# Design review: a minibinder against a Bacteroidota lipocalin-like domain-containing protein

Target sequence: MKKLGLILWLFFAFFESLMAQTTFVDTCLGNWEGTMYIYSRGVLKDSLPVKLTVKKMTAADAWMWKMEYLSPQMPMVKDYILRLKDASKGHYITDEGGGIELMDYLFENKLYCVFETSGVILTSTYELRGKELIFEVTSGKKQGVDNQPVTNYSVDNLQRVVFKKVE

Starting binder sequence: SVFVIFTDADGDRLTVEVDLPEFDGTATATQEGNIVTITFTTKKGDTYKLRVDLPDADVKSAEAEEMVDPDGKANFAFVTVEFN

A model of the two together, with the target as the first chain:
């Protein structure tokens, strides 16, 4: 077995895997705008303008992920950092600051996170679909019948943005 | 903090901020005339009340519903106010 040929083969296979994973975040780079629609149990409750800025940071494998909720009454800026943890598994980390880190997994063109806080389960996703980036947050509390063999957390709240890139 | 958003049928909005340091609770609304009282109850059992005067309005009913921010770090509530 030729040691040099095996080393080059392993390097080439690793390089291809890394390139496949970075395509999603590279496509997300830039400035995005949209309207967030907020629903509760099928009823539209509110909407607000939202901006997302994705920018590569100086540190390798890290991206600024800045979300701006442009409500006149309740403006909010969220300065997140997305970091690549393991490209071969599509594993990312959303660093929310304040010691909070959330595990994300990328499946094709959709980044998934599920977390719980204060008895509420949230599912957060970012999906590339054509020229759009769809940000969706579902939430809900424990539901269902007593004494069944499963715990049910149904989505009864939805917050969704269809982002379009801004030149 | 908790943000309470009053929304009428015409889409007019009034936002009130309530500073609840460990909010993990519920919101209810009651009404007497043109005064809407929102009661916040934490899981620890603490109760906070917010009284909102709606002058020049004829309030028929009010109802509160709590939600969480997209990152789960803060709660907000919708208060739906119906006028005669």
């Amino acid at each position: 077995m030729k040691k040099l040929g095996l080393i080059l083969w392993l390097f080439f296979a690793f390089f291809e895997s890394l390139m496949a994973q970075t395509t999603f975040v590279d496509t997300c780079l830039g400035n995005w705008e949209g309207t967030m629609y907020i629903y509760s149990r099928g009823v539209l409750k509110d909407s607000l303008p939202v901006k997302l800025t994705v920018k590569k940071m100086t540190a390798a494998d890290a991206w600024m992920w800045k979300m701006e909720y442009l409500s006149p009454q309740m403006p909010m800026v969220k300065d997140y950092i997305l970091r690549l943890k393991d490209a071969s598994k599509g594993h990312y980390i959303t660093d929310e600051g304040g010691g909070i880190e959330l595990m994300d997994y990328l499946f094709e063109n959709k980044l998934y996170c599920v977390f719980e806080t204060s008895g509420v389960i949230l599912t957060s996703t970012y999906e590339l679909r054509g020229k759009e980036l769809i940000f969706e947050v579902t939430s809900g509390k424990k539901q269902g019948v007593d004494n069944q063999p499963v715990t049910n957390y149904s989505v009864d709240n939805l917050q969704r943005v269809v982002f379009k890139k801004v030149e | 903090s908790v943000f309470v958003i009053f929304t009428d049928a015409d889409g007019d909005r009034l936002t009130v901020e309530v500073d609840l340091p460990e909010f993990d609770g519920t919101a209810t609304a009651t009404q007497e005339g043109n005064i809407v009282t929102i009661t916040f109850t934490t899981k620890k059992g603490d109760t906070y009340k917010l009284r909102v005067d709606l002058p020049d309005a004829d309030v028929k009913s009010a109802e509160a519903e709590e939600m969480v921010d997209p990152d789960g770090k803060a709660n907000f509530a919708f208060v739906t106010v119906e006028f005669n």

All structures and binding effects described here are computational predictions, and none was measured.

## Strands 6 and 7

Design 1 applied F3->Y/E65->D/N75->Q/F78->Y to the starting binder, and predicted binding was stronger. The shorter D65 kept the hydrogen bond to target S40 and the salt bridges to target R41 and K45, while adding packing against S40 and K45. F78 had rested on target I38, K45 and D46; Y78 concentrated on D46 and gained a hydrogen bond to it. Y3 lay against target M74 as F3 had, position 75 still had no consistent partner, and binder D24 lost contact with target S118. The new hydrogen bond may have contributed, but no mutation was isolated. This design became the incumbent.

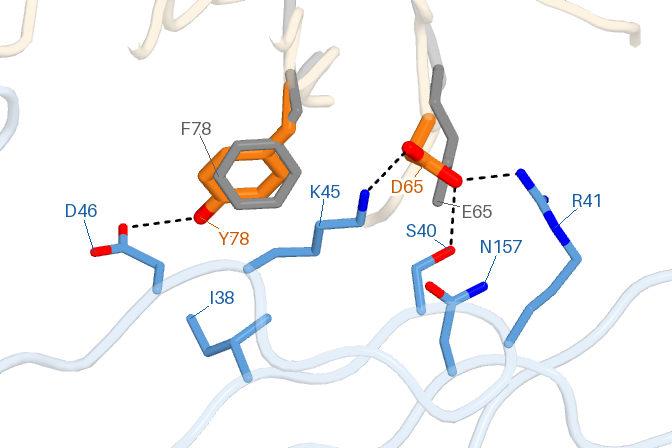
E65->D and F78->Y beside target I38, S40, R41, K45 and D46, with old side chains in gray, new ones in orange and target residues in blue. The close-ups each come from a single predicted structure, whose polar contacts are dashed; only those that persist from model to model count as bonds in the text.

Design 2 tried M67->I, which was predicted to be very harmful. The methionine had packed against target I38 and N157, and with isoleucine the binder could not be placed reliably. Both side chains are hydrophobic, so the site probably needed methionine's reach and flexibility, which the shorter, β-branched isoleucine lacks.

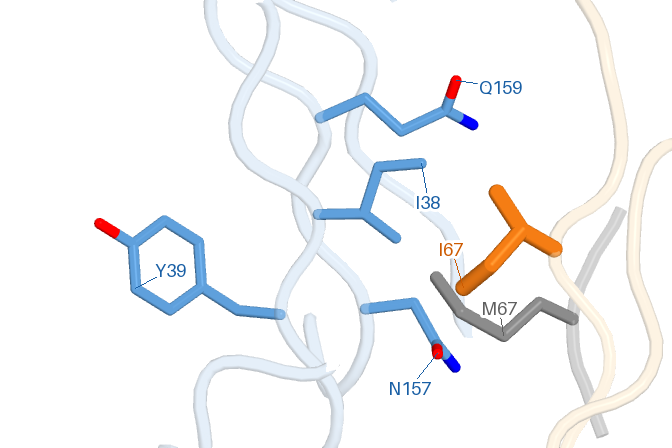
M67->I with target I38, Y39, N157 and Q159.

In design 3, Y78->Q weakened predicted binding. The tyrosine had both packed against and hydrogen-bonded to target D46, whereas the variant had no dependable binding mode. Glutamine can also donate a hydrogen bond, which suggested that the ring's broad, rigid surface mattered too.

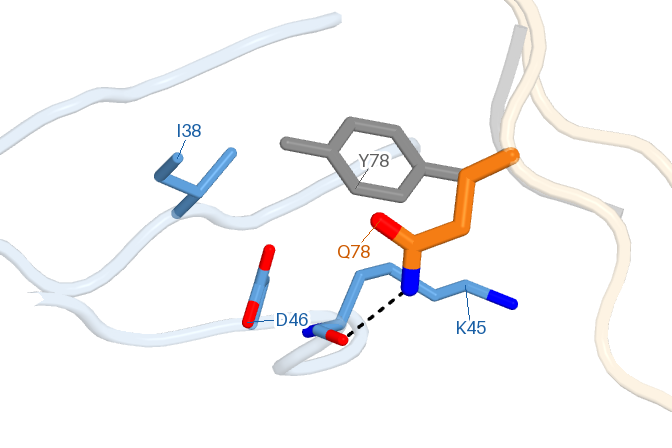
Y78->Q with target I38, K45 and D46.

Design 4 combined Y3->R/D69->L/F76->W/Y78->F, and predicted binding was much weaker. In the incumbent, Y3 touched target M74, F76 lay on target M74 and M76, D69 paired with target K78, and Y78 hydrogen-bonded to target D46. Placing a charge and a larger ring beside the methionines may have been costly, but the model was too uncertain to show this. Design 1 remained the incumbent.

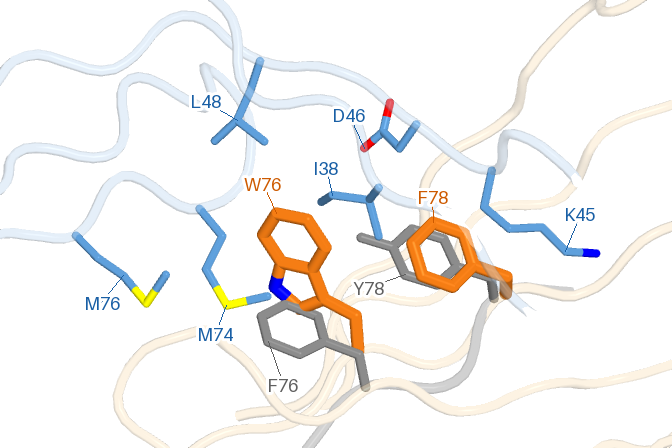
F76->W and Y78->F with target I38, K45, D46, L48, M74 and M76.

## The 69–74 loop and its neighbors

The mutations of design 5, T15->L/E22->M/G72->H/A74->M, were together predicted to be strongly harmful. Binder T15 had rested on target Q73, G72 had grazed target T117 and L122, and neither E22 nor A74 had a regular partner. No convincing complex emerged. Histidine might have crowded the space at position 72 or strained the loop, although the other mutations could equally have been responsible.

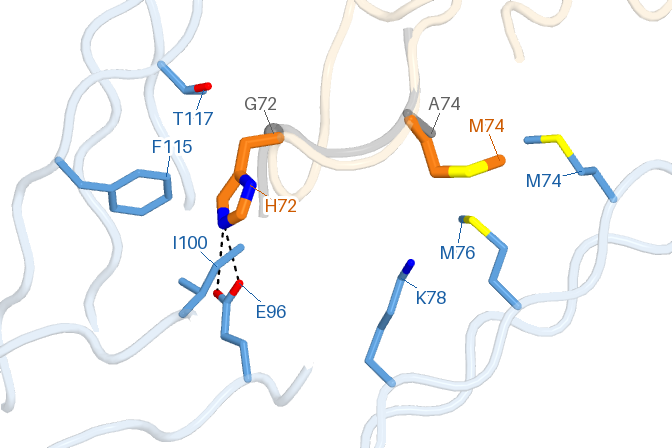
Binder G72->H and A74->M near target M74, M76, K78, E96, F115 and T117.

With D71->H alone, design 6 had far weaker predicted binding. The aspartate had formed a salt bridge with target K78 and a hydrogen bond with target Y80, packing against both. Histidine removed a like charge near target E96, yet the binder's placement became uncertain. A compact carboxylate serving both K78 and Y80 was apparently worth that repulsion.

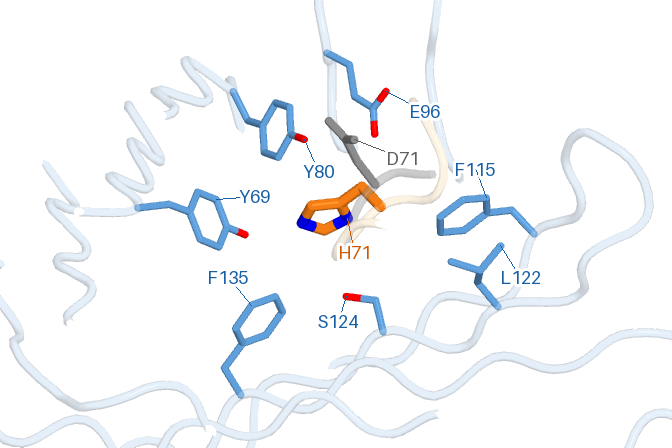
D71->H with target Y69, Y80, E96, F115 and F135.

Design 7 introduced E22->D/E66->I/V68->H/A74->I, a set predicted to be helpful. Binder I74 reached target M74, giving a hydrophobic contact where alanine had none. H68 preserved valine's packing on target V120 and its backbone hydrogen bond to target Q159, an interaction that needs no particular side chain. I66 gave up a salt bridge with target K141 and only brushed target N157, while position 22 still had no stable contact. Elsewhere, binder E63 gained a salt bridge with target K45. Credit could not be divided among the mutations, and all four entered the new incumbent.

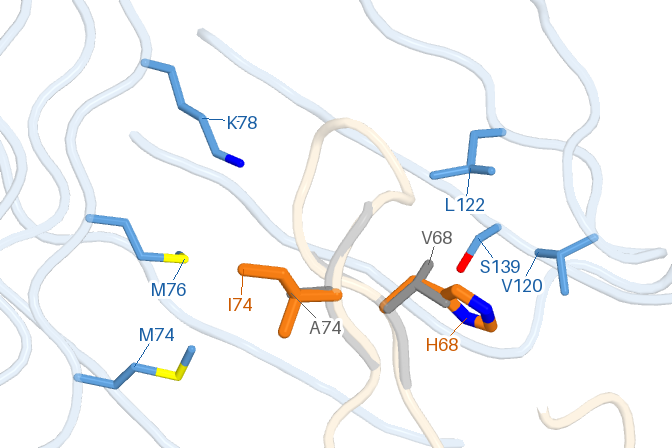
Binder V68->H and A74->I with target M74, M76, K78, V120 and L122.

## Charged and polar contacts

Design 8 tested the reversion D65->E, which was predicted to be harmless, with no clear gain either. Glutamate kept the hydrogen bond to target S40 and both salt bridges, to target R41 and K45. Binder M67 moved from target I38 to S40, and binder G25 lost a backbone hydrogen bond to target K141. The long, flexible basic side chains seemed able to meet either acid. The incumbent kept D65.

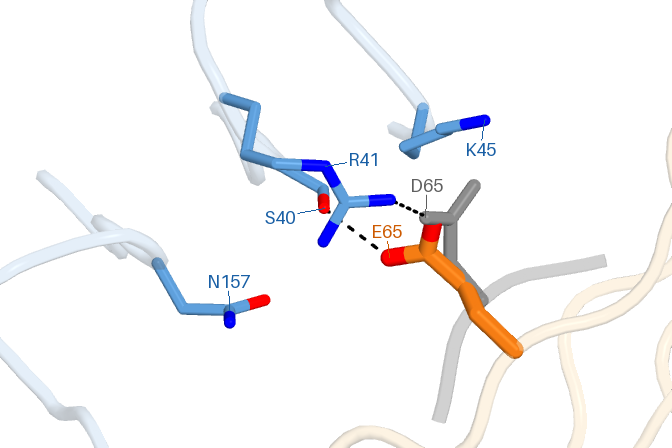
D65->E with target S40, R41, K45 and N157.

Predicted binding was much weaker for design 9, D65->E/D71->S/G72->A/K73->F, which gave no trustworthy pose. Since D65->E alone had been neutral, the loop mutations were the likelier cause. They removed the charges that paired D71 with target K78 and K73 with target E96, and replaced the flexible glycine between them.

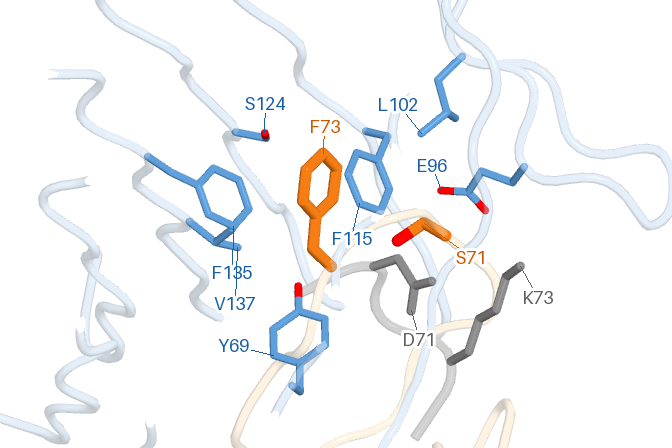
D71->S and K73->F with target Y69, E96, L102, F115 and F135.

Design 10 carried T15->V/T26->R/D71->W/T80->I and was also predicted to be very harmful. Binder T15, T26 and T80 had made only glancing contact with target Q73, K141 and K45, respectively, whereas D71 was closely engaged with target K78 and Y80. The new complex was not reliably modelled. Exchanging that small acid for a bulky, neutral tryptophan was the leading suspect, in line with design 6.

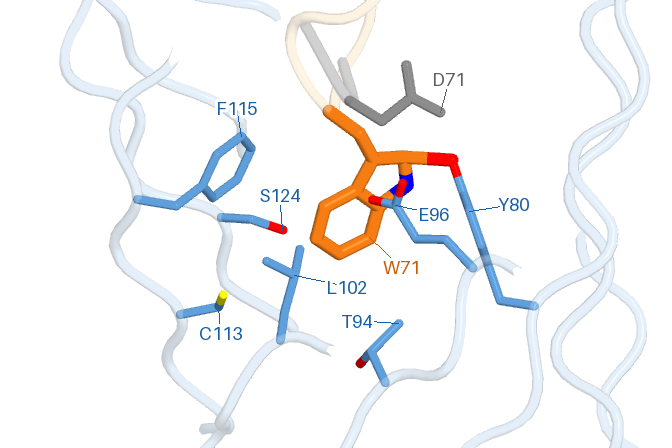
D71->W with target Y80, E96, L102, F115 and S124.

For design 11, D24->S/E63->Q/D69->E/P70->K, predicted binding was again far weaker, and the binding mode was unresolved. P70 had nestled among target M36, Y69, F135 and Q159, a largely nonpolar site that probably suited proline better than a charged lysine. E63->Q also removed the charge that paired with target R41 and K45. Position 69 retained an acid, previously paired with target K78, and D24 had only skimmed target K141. Design 7 stayed the incumbent.

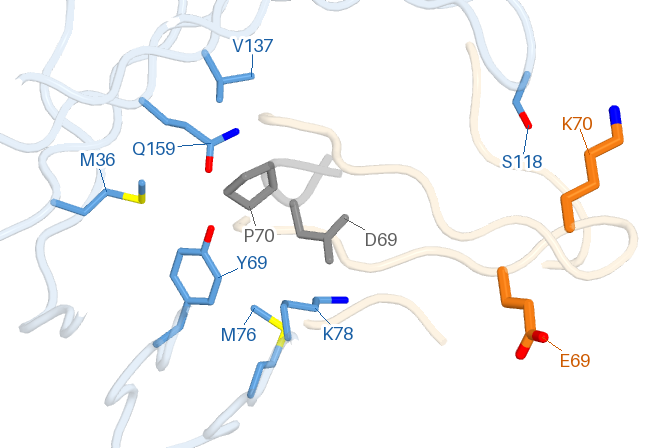
P70->K and D69->E, laid onto the incumbent's pose, with target M36, Y69, M76, K78, V137 and Q159.

## Strand 2 and contacts across the binder

Design 12 made T15->V by itself, and predicted binding was stronger. Threonine had scarcely reached target Q73, but valine packed against it, and binder Y78 gained contact with target I38. Swapping a hydroxyl for a methyl on the same branched shape plausibly improved the fit against glutamine's aliphatic portion. Design 10 had contained this same mutation, showing how a combination can hide a useful change. V15 was carried forward.

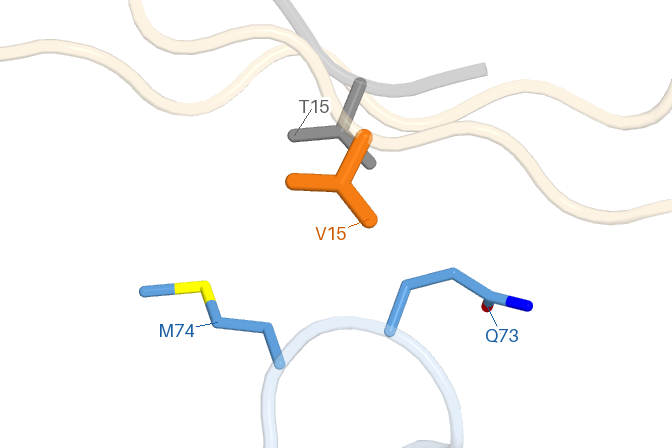
T15->V with target Q73 and M74.

Design 13, V15->A/M67->Q/D69->N/Y78->M, was predicted to be severely harmful and yielded no credible pose. It shortened the valine on target Q73, made the side chain on target I38 and N157 polar, and neutralized the partner of target K78. It also removed the ring lying across target I38, K45 and D46. Earlier single mutations made positions 15, 67 and 78 all plausible contributors.

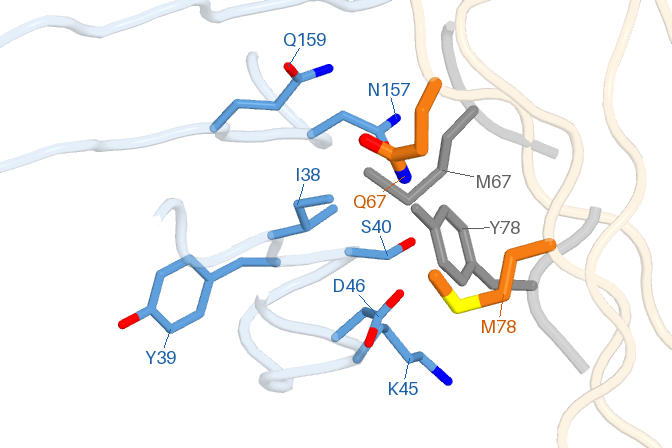
M67->Q and Y78->M with target I38, S40, K45, D46, N157 and Q159.

R13->T/K73->H/F76->L/Y78->D left design 14 with much weaker predicted binding. T13 still touched target Q73 but lost arginine's salt bridge to target D46 and its hydrogen bonds involving S47 and Q73. H73 made a hydrogen bond to target E96 in place of a salt bridge, and L76 kept target M74 but lost M76. D78 merely grazed target K45, giving up I38 and D46. Binder D65 also lost its salt bridge to K45, and M67 moved from I38 to K45. Target D46 had thus lost both partners, probably one of several costs.

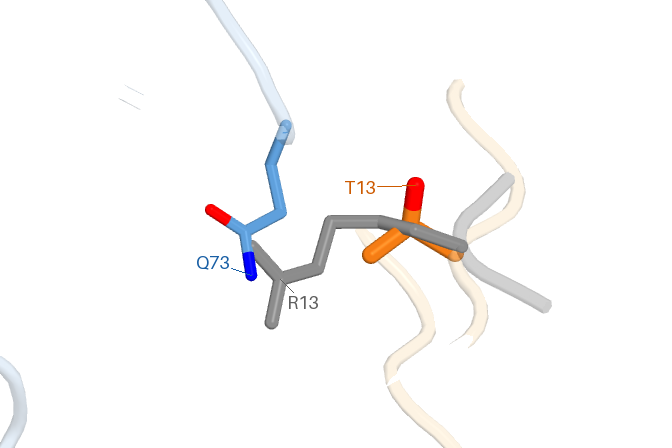
R13->T with target Q73, the old binder laid onto the new pose.

## Position 69 in the loop

Design 15 made the single mutation D69->G, which was predicted to be helpful. The salt bridge to target K78 disappeared, and glycine only lightly touched target L122, V137 and Q159. The binder shifted, letting Y3 pack against target P75 and M76 and hydrogen-bond to the P75 backbone. In exchange, R13 lost its packing on target Q73, E63 its salt bridge to target K45, and P70 its contact with target M36. Glycine's small size and backbone freedom may have allowed a better overall fit. Leucine, glutamate and asparagine, tried here only in combinations, offered neither property.

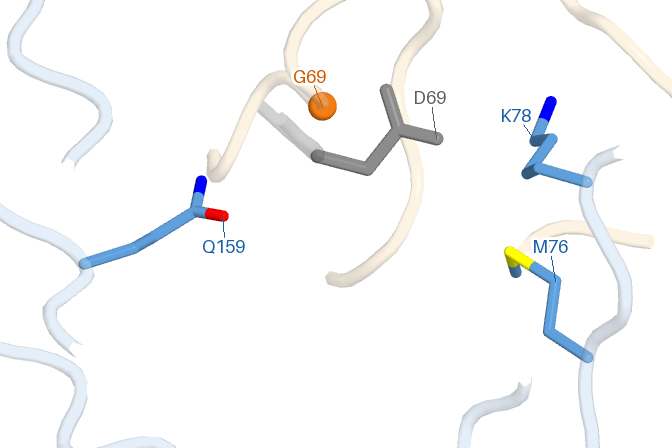
D69->G with target M76, K78 and Q159.

## The resulting complex

Design 15 was the best overall, with a confidently modelled interface and far stronger predicted binding than the start. It combined the mutations of designs 1, 7, 12 and 15. In its shifted pose, two previously idle positions had partners: D22 paired with target K78, and Q75 hydrogen-bonded to target Y69.

Final binder sequence: SVYVIFTDADGDRLVVEVDLPDFDGTATATQEGNIVTITFTTKKGDTYKLRVDLPDADVKSAEADIMHGPDGKIQFAYVTVEFN

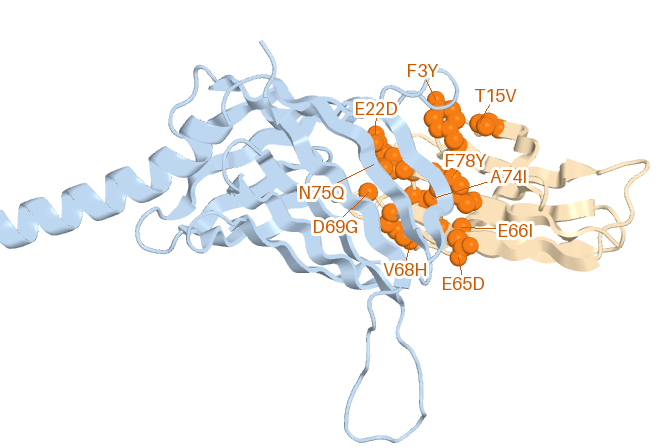
The whole final complex, with the target in pale blue, the binder in pale orange and side chains that differ from the start as orange spheres.

## What the target wants from a binder

The predictions favored a small acid at binder position 71 for target K78 and Y80, a flexible methionine at 67 against target I38, and an aromatic ring at 78, where tyrosine also hydrogen-bonded to target D46. Valine was preferred to threonine at 15 beside target Q73, and glycine to aspartate at 69. Either acid served at 65 for target S40, R41 and K45.

Support was less direct for Y3 and F76 around target M74, P70 against target F135 and V137, R13 opposite target D46, and the backbone hydrogen bond from position 68 to target Q159. The predictions argued against β-branching at 67, losing the ring at 78 and replacing the carboxylate at 71. Side chains at 72 and a charge at 70 also deserved caution, though both were tested only alongside other mutations.